# Reading a minibinder's interface with a monooxygenase

The surface covered by this binder is a patch of helices and neighbouring strands on an antibiotic biosynthesis monooxygenase from Saprospiraceae. It mixes aromatic side chains with both positive and negative charges. The binder is a 63-residue miniprotein.

Target sequence: MIKRIVLMEMEPGREALFLDIFEGVKNQIRSRAGCIGLELLQSENEGKTILWTISMWQSEADLESYRTSDLFQKTWSAVKPLFSGKARAWTLNPIETLA

Starting binder: SIKEQIEDLQNKVDALTDADPDYDELLKNGGKLKNPVRQKIFKKRAQLVKETKKEIKKLKKQQ

Predicted complex (target, then binder):
Amino acid sequence: MIKRIVLMEMEPGREALFLDIFEGVKNQIRSRAGCIGLELLQSENEGKTILWTISMWQSEADLESYRTSDLFQKTWSAVKPLFSGKARAWTLNPIETLA
Amino acid sequence: SIKEQIEDLQNKVDALTDADPDYDELLKNGGKLKNPVRQKIFKKRAQLVKETKKEIKKLKKQQ
């Protein structure tokens, strides 16, 4: 089981459009084989909105299947113009999780 | 159209390569990562990127 975190600094005023796009695809992403969790989070840093996705996958291969899918390609192409910079990401192996 | 096909393929390359520091490390280190499972996965992705870029070049010659 792995966790993927994506950080996306938003161009000011574009946050609502990102949310609309995510609303249109979130269930398709969550229903992918091996997807066991999906979260969208928001933070603020120096007046800039940062959106975060946290997704959980049974395996590296399941995440890769999503990353190389038409669903991801089309979603990424739609949201990438809304960022004020390059998105950042981490793929993490949970070492300890407390309930 | 050929122009639309090229744009779609360029978007595919971007989606395959953006926001992935392990993939970036693979490229910088000549195809080597510490994690052998990730190395196999990302080498397959690198081949897909290479093939996609080749198709883009082919279509651009048809314009």

All structures and changes in binding described here are computed, and none has been measured. Each design changes the binder and is compared with the reference, the best design so far, which at first is the starting binder.

## The flanking helices

Design 1. Imagine a binder that differs from the reference only by arginine 45 to glycine. How would its predicted affinity compare?

Result: Lower affinity is predicted. Arg45, in binder helix 3, forms a salt bridge with target Glu64, though it lies near the like charge of target Arg67. Glycine only grazes target Glu64 and Thr68, and contacts shift elsewhere too. The lost bridge, and perhaps a floppier helix, seem to outweigh any relief from repulsion.

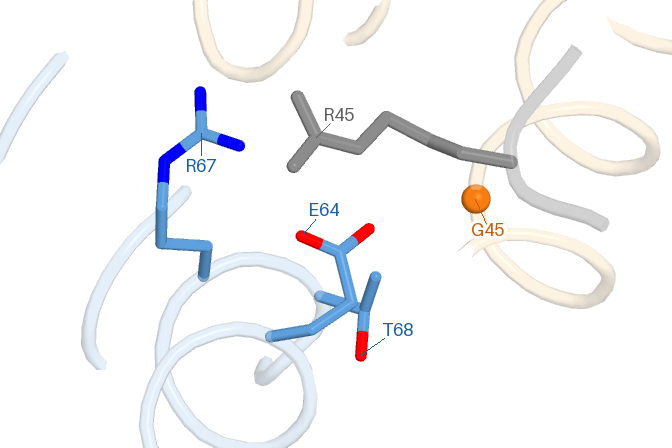
Arginine 45 to glycine near target Glu64, Arg67 and Thr68, with the old side chain gray, the new one orange and target residues blue. Dashes in these pictures mark polar contacts in a single prediction; the text follows the consensus of the predictions, so the two can differ.

Design 2. True or false: asparagine 11 to tyrosine changes predicted binding very little.

Result: False; predicted binding deteriorates. Both side chains rest on target Ser77 from binder helix 1, so the ring finds no new partner. Binder Asp8 also loses its backbone hydrogen bond with target Gln73, which may contribute.

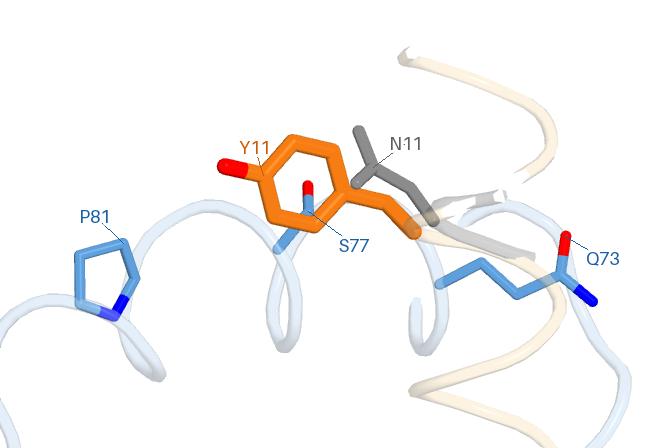
Asparagine 11 to tyrosine, with target Gln73, Ser77 and Pro81.

## Around the target's Trp76

Design 3. Is weaker binding predicted for alanine 19 to isoleucine together with arginine 45 to glutamine?

Result: Yes, far weaker binding is predicted, and no reliable complex emerges. In the reference, binder loop residue Ala19 nestles against target Trp76 and Ala87 and makes a backbone hydrogen bond with target Arg4. Isoleucine may crowd that spot, while glutamine cannot keep the salt bridge to target Glu64. Either could be responsible.

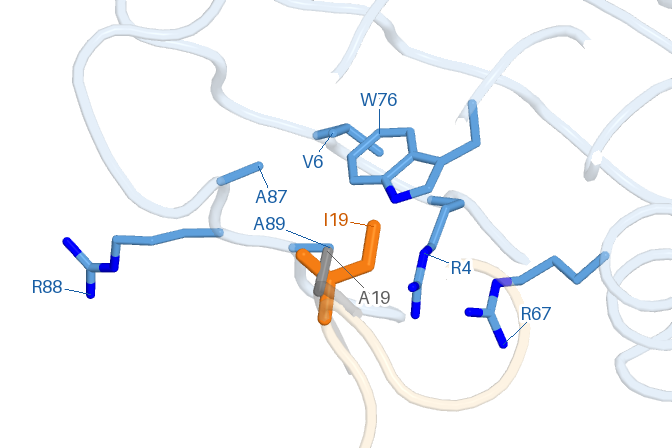
Alanine 19 to isoleucine, with target Arg4, Trp76 and Ala87.

Design 4. Does alanine 19 to valine weaken the modelled interaction?

Result: No, the predicted interaction is essentially unaffected. Valine keeps alanine's contacts, so there seems to be room for slightly more bulk. Elsewhere, gains and losses may cancel: binder Asp20 gains a salt bridge to target Arg4, for example, while binder Asp14 loses one to target Lys80. The reference stays.

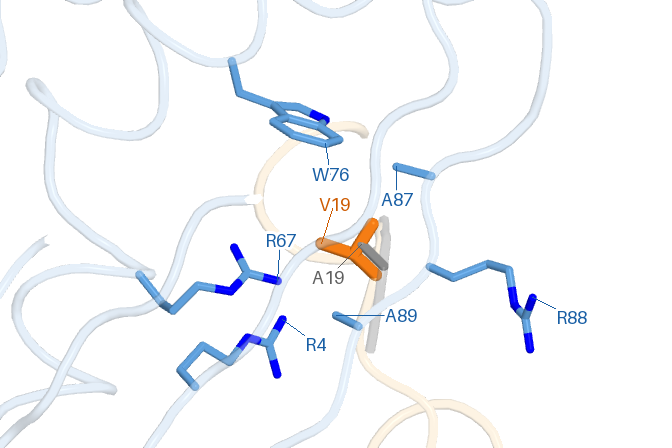
Alanine 19 to valine, with target Arg4, Trp76 and Ala87.

Design 5. Could you tell whether alanine 15 to valine improves the computed affinity?

Result: No, predicted affinity drops sharply, and the binder has no dependable placement. Ala15, in binder helix 1, sits against target Phe72, Gln73 and Trp76 and makes a backbone hydrogen bond with target Arg67. This close fit probably leaves no room for a branched side chain.

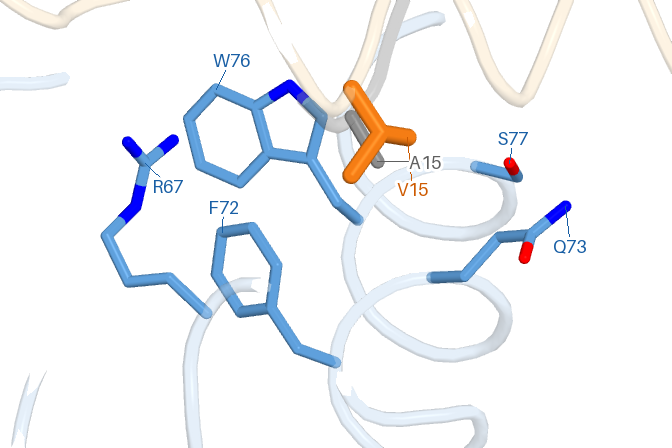
Alanine 15 to valine, with target Arg67, Phe72, Gln73 and Trp76.

Design 6. Imagine the reference with alanine 19 to phenylalanine and arginine 45 to tyrosine. How would its predicted affinity compare?

Result: Much lower affinity is predicted, with no convincing bound structure. A ring may be too large for the niche beside target Trp76, and tyrosine lacks the charge to pair with target Glu64. The two effects cannot be separated.

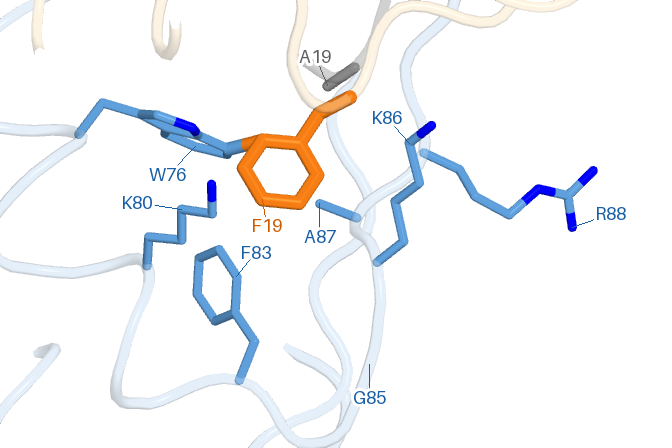
Alanine 19 to phenylalanine, with target Trp76, Lys80 and Ala87.

## The charged patches and their surroundings

Design 7. True or false: glutamine 39 to glutamate changes predicted binding very little.

Result: False; predicted binding improves. Neither residue makes a lasting target contact from this position in binder helix 3. Elsewhere, binder Asp20 gains a salt bridge with target Arg4 and binder Val37 meets target Glu60. Both also appear in design 4 without a net benefit, so contacts alone do not explain the gain. Glu39 is carried forward in the new reference.

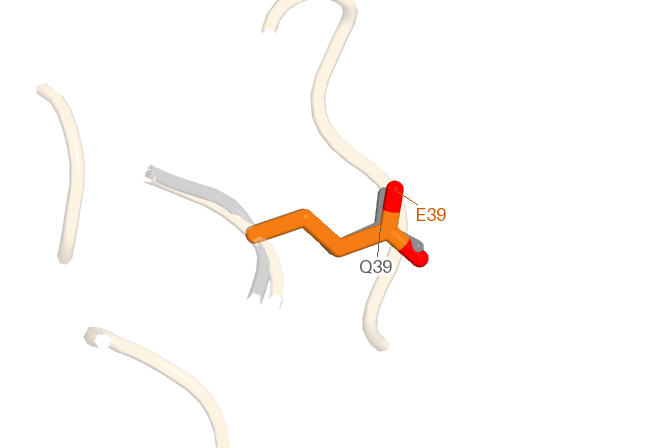
Glutamine 39 to glutamate, with no target residue close enough to be drawn.

Design 8. Is weaker binding expected from leucine 16 to valine plus arginine 45 to alanine?

Result: Yes, far weaker binding is expected, and the complex cannot be modelled with confidence. Binder Leu16 leans on target Thr68 from helix 1. The shorter valine may fall short of it, while alanine gives up the salt bridge with target Glu64.

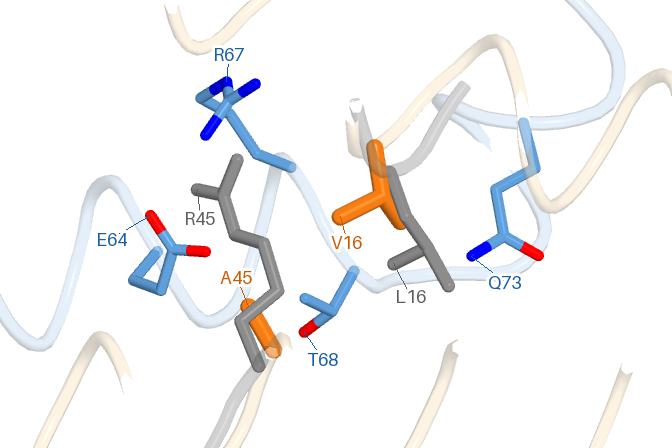
Leucine 16 to valine and arginine 45 to alanine, with target Glu64, Arg67 and Thr68.

Design 9. Does aspartate 18 to glutamate, combined with arginine 38 to valine, weaken the modelled interaction?

Result: Yes, the predicted interaction weakens greatly, leaving no trustworthy arrangement. Binder loop residue Asp18 hydrogen-bonds to target Trp76, pairs with target Lys80 and makes a backbone hydrogen bond with target Arg67. Binder Arg38, in helix 3, forms a salt bridge with target Glu60 and lies against target Thr91. Glutamate's extra length may upset the first network, and valine cannot replace arginine's charge.

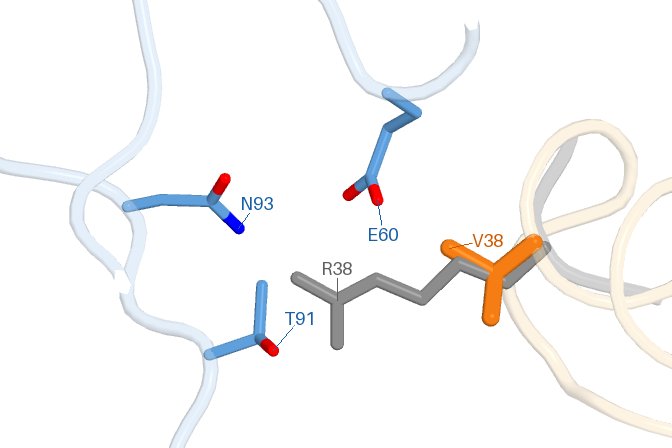
Arginine 38 to valine, laid onto the earlier design's pose, with target Glu60, Thr91 and Asn93.

Design 10. Can you say whether alanine 15 to threonine with leucine 16 to aspartate improves the computed affinity?

Result: No, predicted affinity falls steeply, and the binder's position is uncertain. Threonine branches like valine and may likewise crowd target Phe72 and Trp76. Aspartate also puts a charge where leucine offers target Thr68 a nonpolar surface.

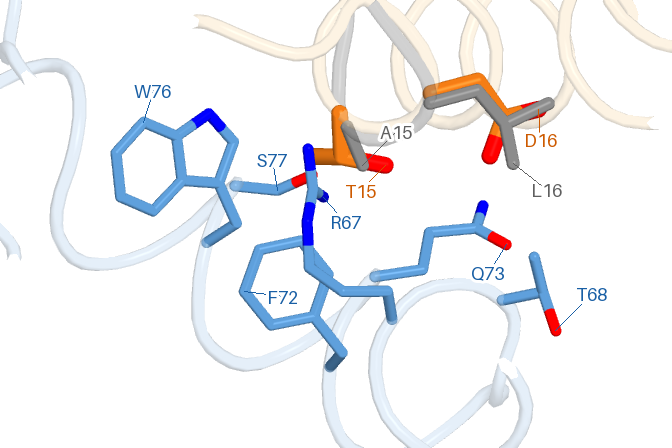
Alanine 15 to threonine and leucine 16 to aspartate, laid onto the earlier design's pose, with target Thr68, Phe72 and Trp76.

Design 11. Imagine the reference with aspartate 20 to arginine and arginine 45 to glutamate. How would its predicted affinity compare?

Result: Far lower affinity is predicted, and no credible complex forms. Asp20, in the binder's loop, pairs with target Arg4 and Arg67, while binder Arg45 pairs with target Glu64. Reversing both charges probably turns these attractions into repulsions.

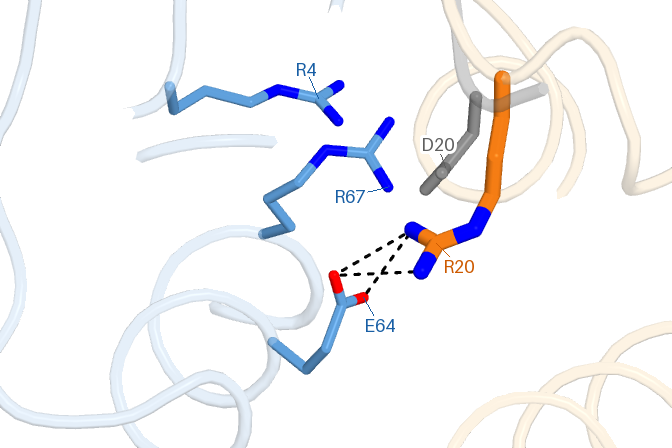
Aspartate 20 to arginine, with target Arg4, Glu64 and Arg67.

## Along the target's helices

Design 12. True or false: alanine 15 to isoleucine changes predicted binding very little.

Result: False; predicted binding deteriorates greatly. Isoleucine keeps alanine's contacts and also presses on target Arg67, but its neighbours suffer. Binder Lys12 leaves target Gln73, binder Leu16 leaves target Thr68, and binder Asp18 trades its backbone hydrogen bond with target Arg67 for a salt bridge. The extra bulk appears to wedge helix 1 away.

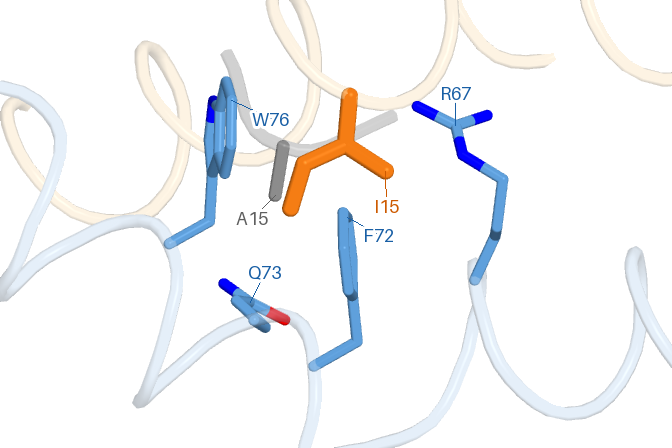
Alanine 15 to isoleucine, with target Arg67, Phe72, Gln73 and Trp76.

Design 13. Is weaker binding predicted for asparagine 11 to glutamine and valine 37 to methionine?

Result: Yes, weaker binding is predicted. Glutamine still rests on target Ser77, but methionine loses valine's contact with target Glu60. Binder Asp8 gains a hydrogen bond to target Gln73, while binder Asp20 loses its bridge to target Arg4. Which change carries the cost is unresolved.

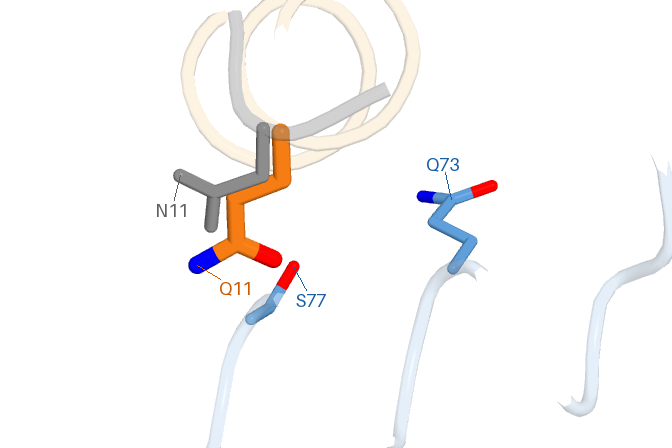
Asparagine 11 to glutamine, with target Gln73 and Ser77.

Design 14. Does aspartate 18 to tryptophan, together with isoleucine 41 to tyrosine, weaken the modelled interaction?

Result: Yes, the predicted interaction weakens markedly. Tryptophan spreads across target Val6, Arg67, Phe72, Trp76, Ala87 and Ala89, but gives up aspartate's hydrogen bonds and salt bridge. Binder Ala19 loses its hold on target Arg4 and Trp76. Tyrosine, in helix 3, adds target Ala61 to isoleucine's contacts with Glu60 and Glu64. Broader packing apparently fails to replace the loop's polar network, though tyrosine may share the blame.

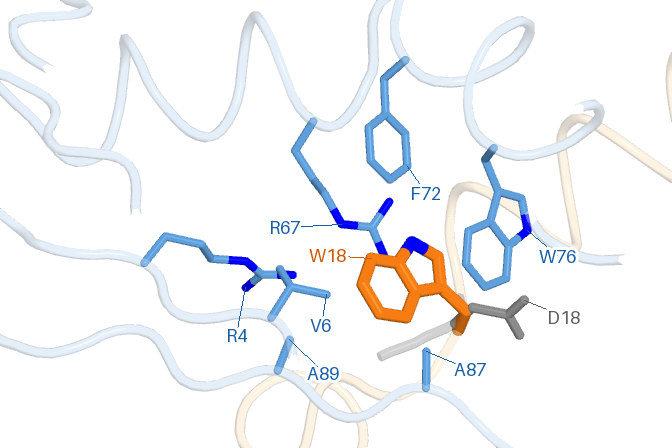
Aspartate 18 to tryptophan, with target Val6, Arg67, Phe72 and Trp76.

Design 15. Could you tell whether leucine 16 to glutamine plus arginine 38 to asparagine improves the computed affinity?

Result: No, predicted affinity drops heavily, with no reliable bound structure. Glutamine makes the contact facing target Thr68 more polar, and the short, neutral asparagine cannot form a salt bridge with target Glu60. Either loss might matter.

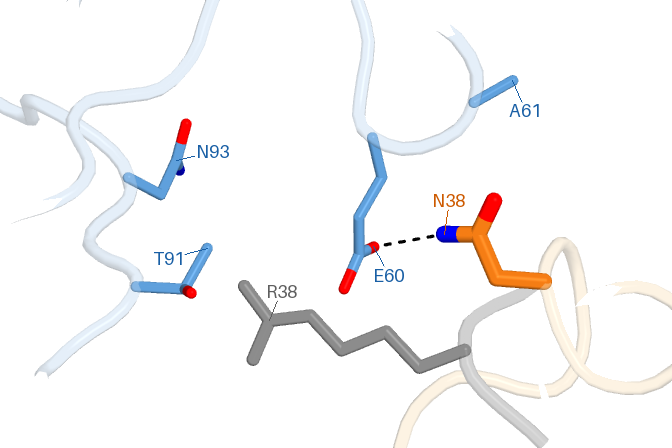
Arginine 38 to asparagine, with target Glu60, Ala61 and Thr91.

Design 16. Imagine the reference with isoleucine 41 to methionine and arginine 45 to tyrosine. How would its predicted affinity compare?

Result: Much lower affinity is predicted, and the docking is uncertain. Flexible methionine may fit less firmly against target Glu60 and Glu64. Tyrosine again removes the charge at binder position 45, a plausible cause given design 1.

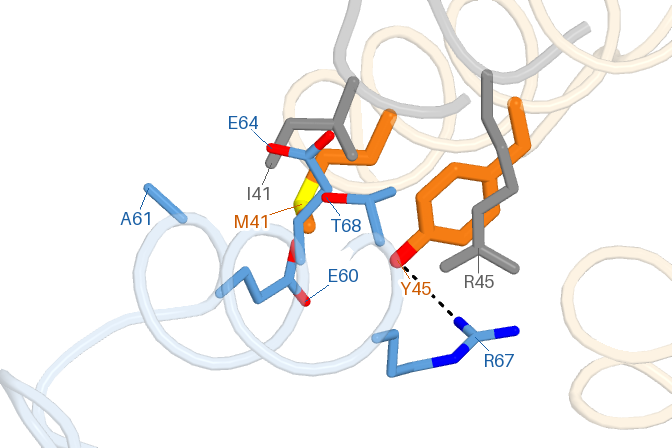
Isoleucine 41 to methionine and arginine 45 to tyrosine, with target Glu60, Glu64 and Arg67.

Design 17. True or false: isoleucine 41 to leucine with phenylalanine 42 to tyrosine changes predicted binding very little.

Result: False; predicted binding improves. Leucine keeps the contacts with target Glu60 and Glu64 and reaches Ala61. Tyrosine settles against target Glu64, which phenylalanine only brushes. Binder Arg45 also meets target Thr68, although binder Asp20 loses its bridge to target Arg4. Helix 3 seems better seated, but neither change can claim the credit alone. Both join Glu39 in the new reference.

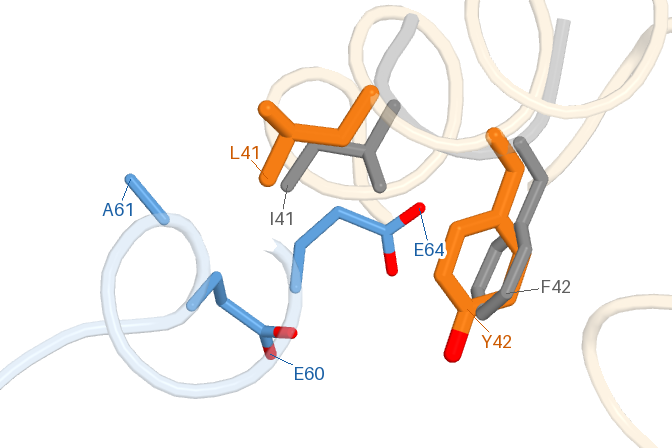
Isoleucine 41 to leucine and phenylalanine 42 to tyrosine, with target Glu60, Ala61 and Glu64.

## Beside the target's strands

Design 18. Is weaker binding expected from proline 21 to glutamate and leucine 26 to phenylalanine?

Result: No; better binding is expected. Pro21, in binder helix 2, only skims target Ala89. Glutamate forms a salt bridge with target Arg88, lies against target Ala89 and Trp90, and makes a backbone-to-backbone hydrogen bond with Ala89. Unlike proline, it has a backbone NH available for bonding. Binder Asp20 and Asp22 both pair with target Arg4, and Asp22 hydrogen-bonds to the backbone of target Thr91.

Position 26, also in helix 2, has no lasting target contact before or after. Glu21 is thus the likelier contributor, though it is not tested alone. Both changes enter the reference.

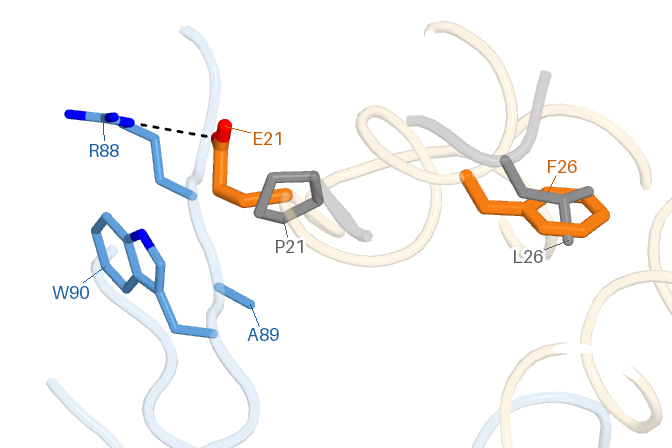
Proline 21 to glutamate and leucine 26 to phenylalanine, with target Arg88, Ala89 and Trp90.

Design 19. Does lysine 12 to glycine, combined with glutamate 21 to alanine, weaken the modelled interaction?

Result: Yes, the predicted interaction weakens greatly. Alanine loses the salt bridge and backbone bond to the target strand, keeping only a faint touch on target Ala89. Glycine gives up most of lysine's contact with target Gln73 and may loosen helix 1. Binder Arg45 also leaves target Thr68. This fits a role for Glu21 without isolating it.

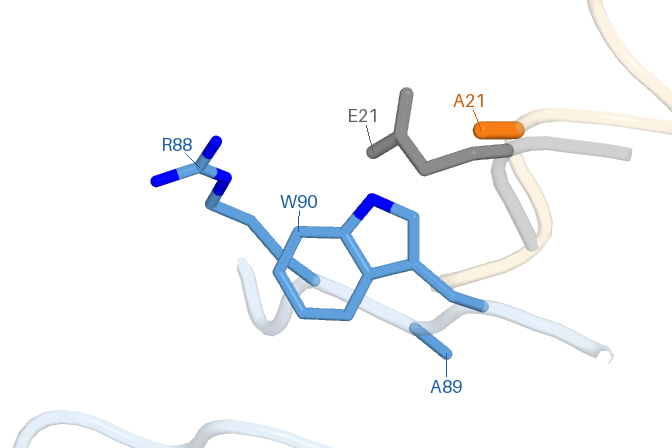
Glutamate 21 to alanine, with target Arg88, Ala89 and Trp90.

## The whole interface

Design 18 is the best overall. It carries proline 21 to glutamate, leucine 26 to phenylalanine, glutamine 39 to glutamate, isoleucine 41 to leucine and phenylalanine 42 to tyrosine. It is predicted to bind far better than the starting binder, with a confidently modelled interface.

Final binder: SIKEQIEDLQNKVDALTDADEDYDEFLKNGGKLKNPVREKLYKKRAQLVKETKKEIKKLKKQQ

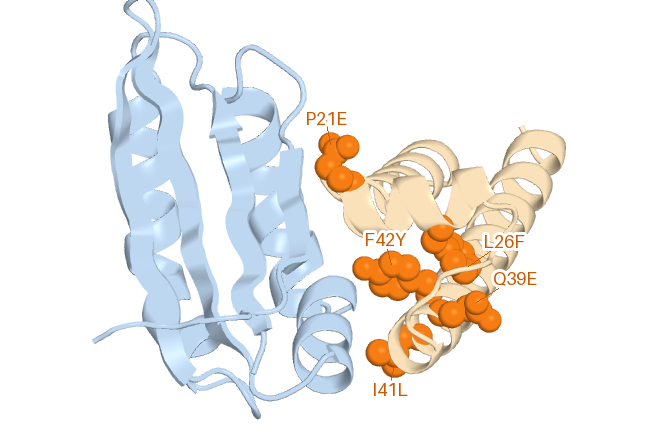
The whole final complex, with the target pale blue, the binder pale orange and side chains that differ from the start as orange spheres.

The predictions favor a small side chain at binder position 15, against target Phe72 and Trp76, and alanine or valine at position 19. Around these, they favor acidic binder residues facing the target's positive charges: Asp14 and Asp18 for Lys80, Asp20 for Arg4 and Arg67, Glu21 for Arg88, and Asp22 for Arg4.

On helix 3, the favored design pairs binder Arg38 and Arg45 with target Glu60 and Glu64, with binder Leu41 and Tyr42 packed between them. On helix 1, it keeps binder Lys12 on target Gln73 and binder Leu16 on target Thr68. Glu39 helps for reasons that remain unclear. Many of these preferences rest on paired changes or retained contacts, so they are less certain than those for positions 15 and 45.

The predictions argue against branched side chains at position 15, tyrosine at 11 and removing arginine from 45. More tentatively, they discourage large residues at 18 or 19, polar replacements at 16, and removing or reversing the charges that complement the target.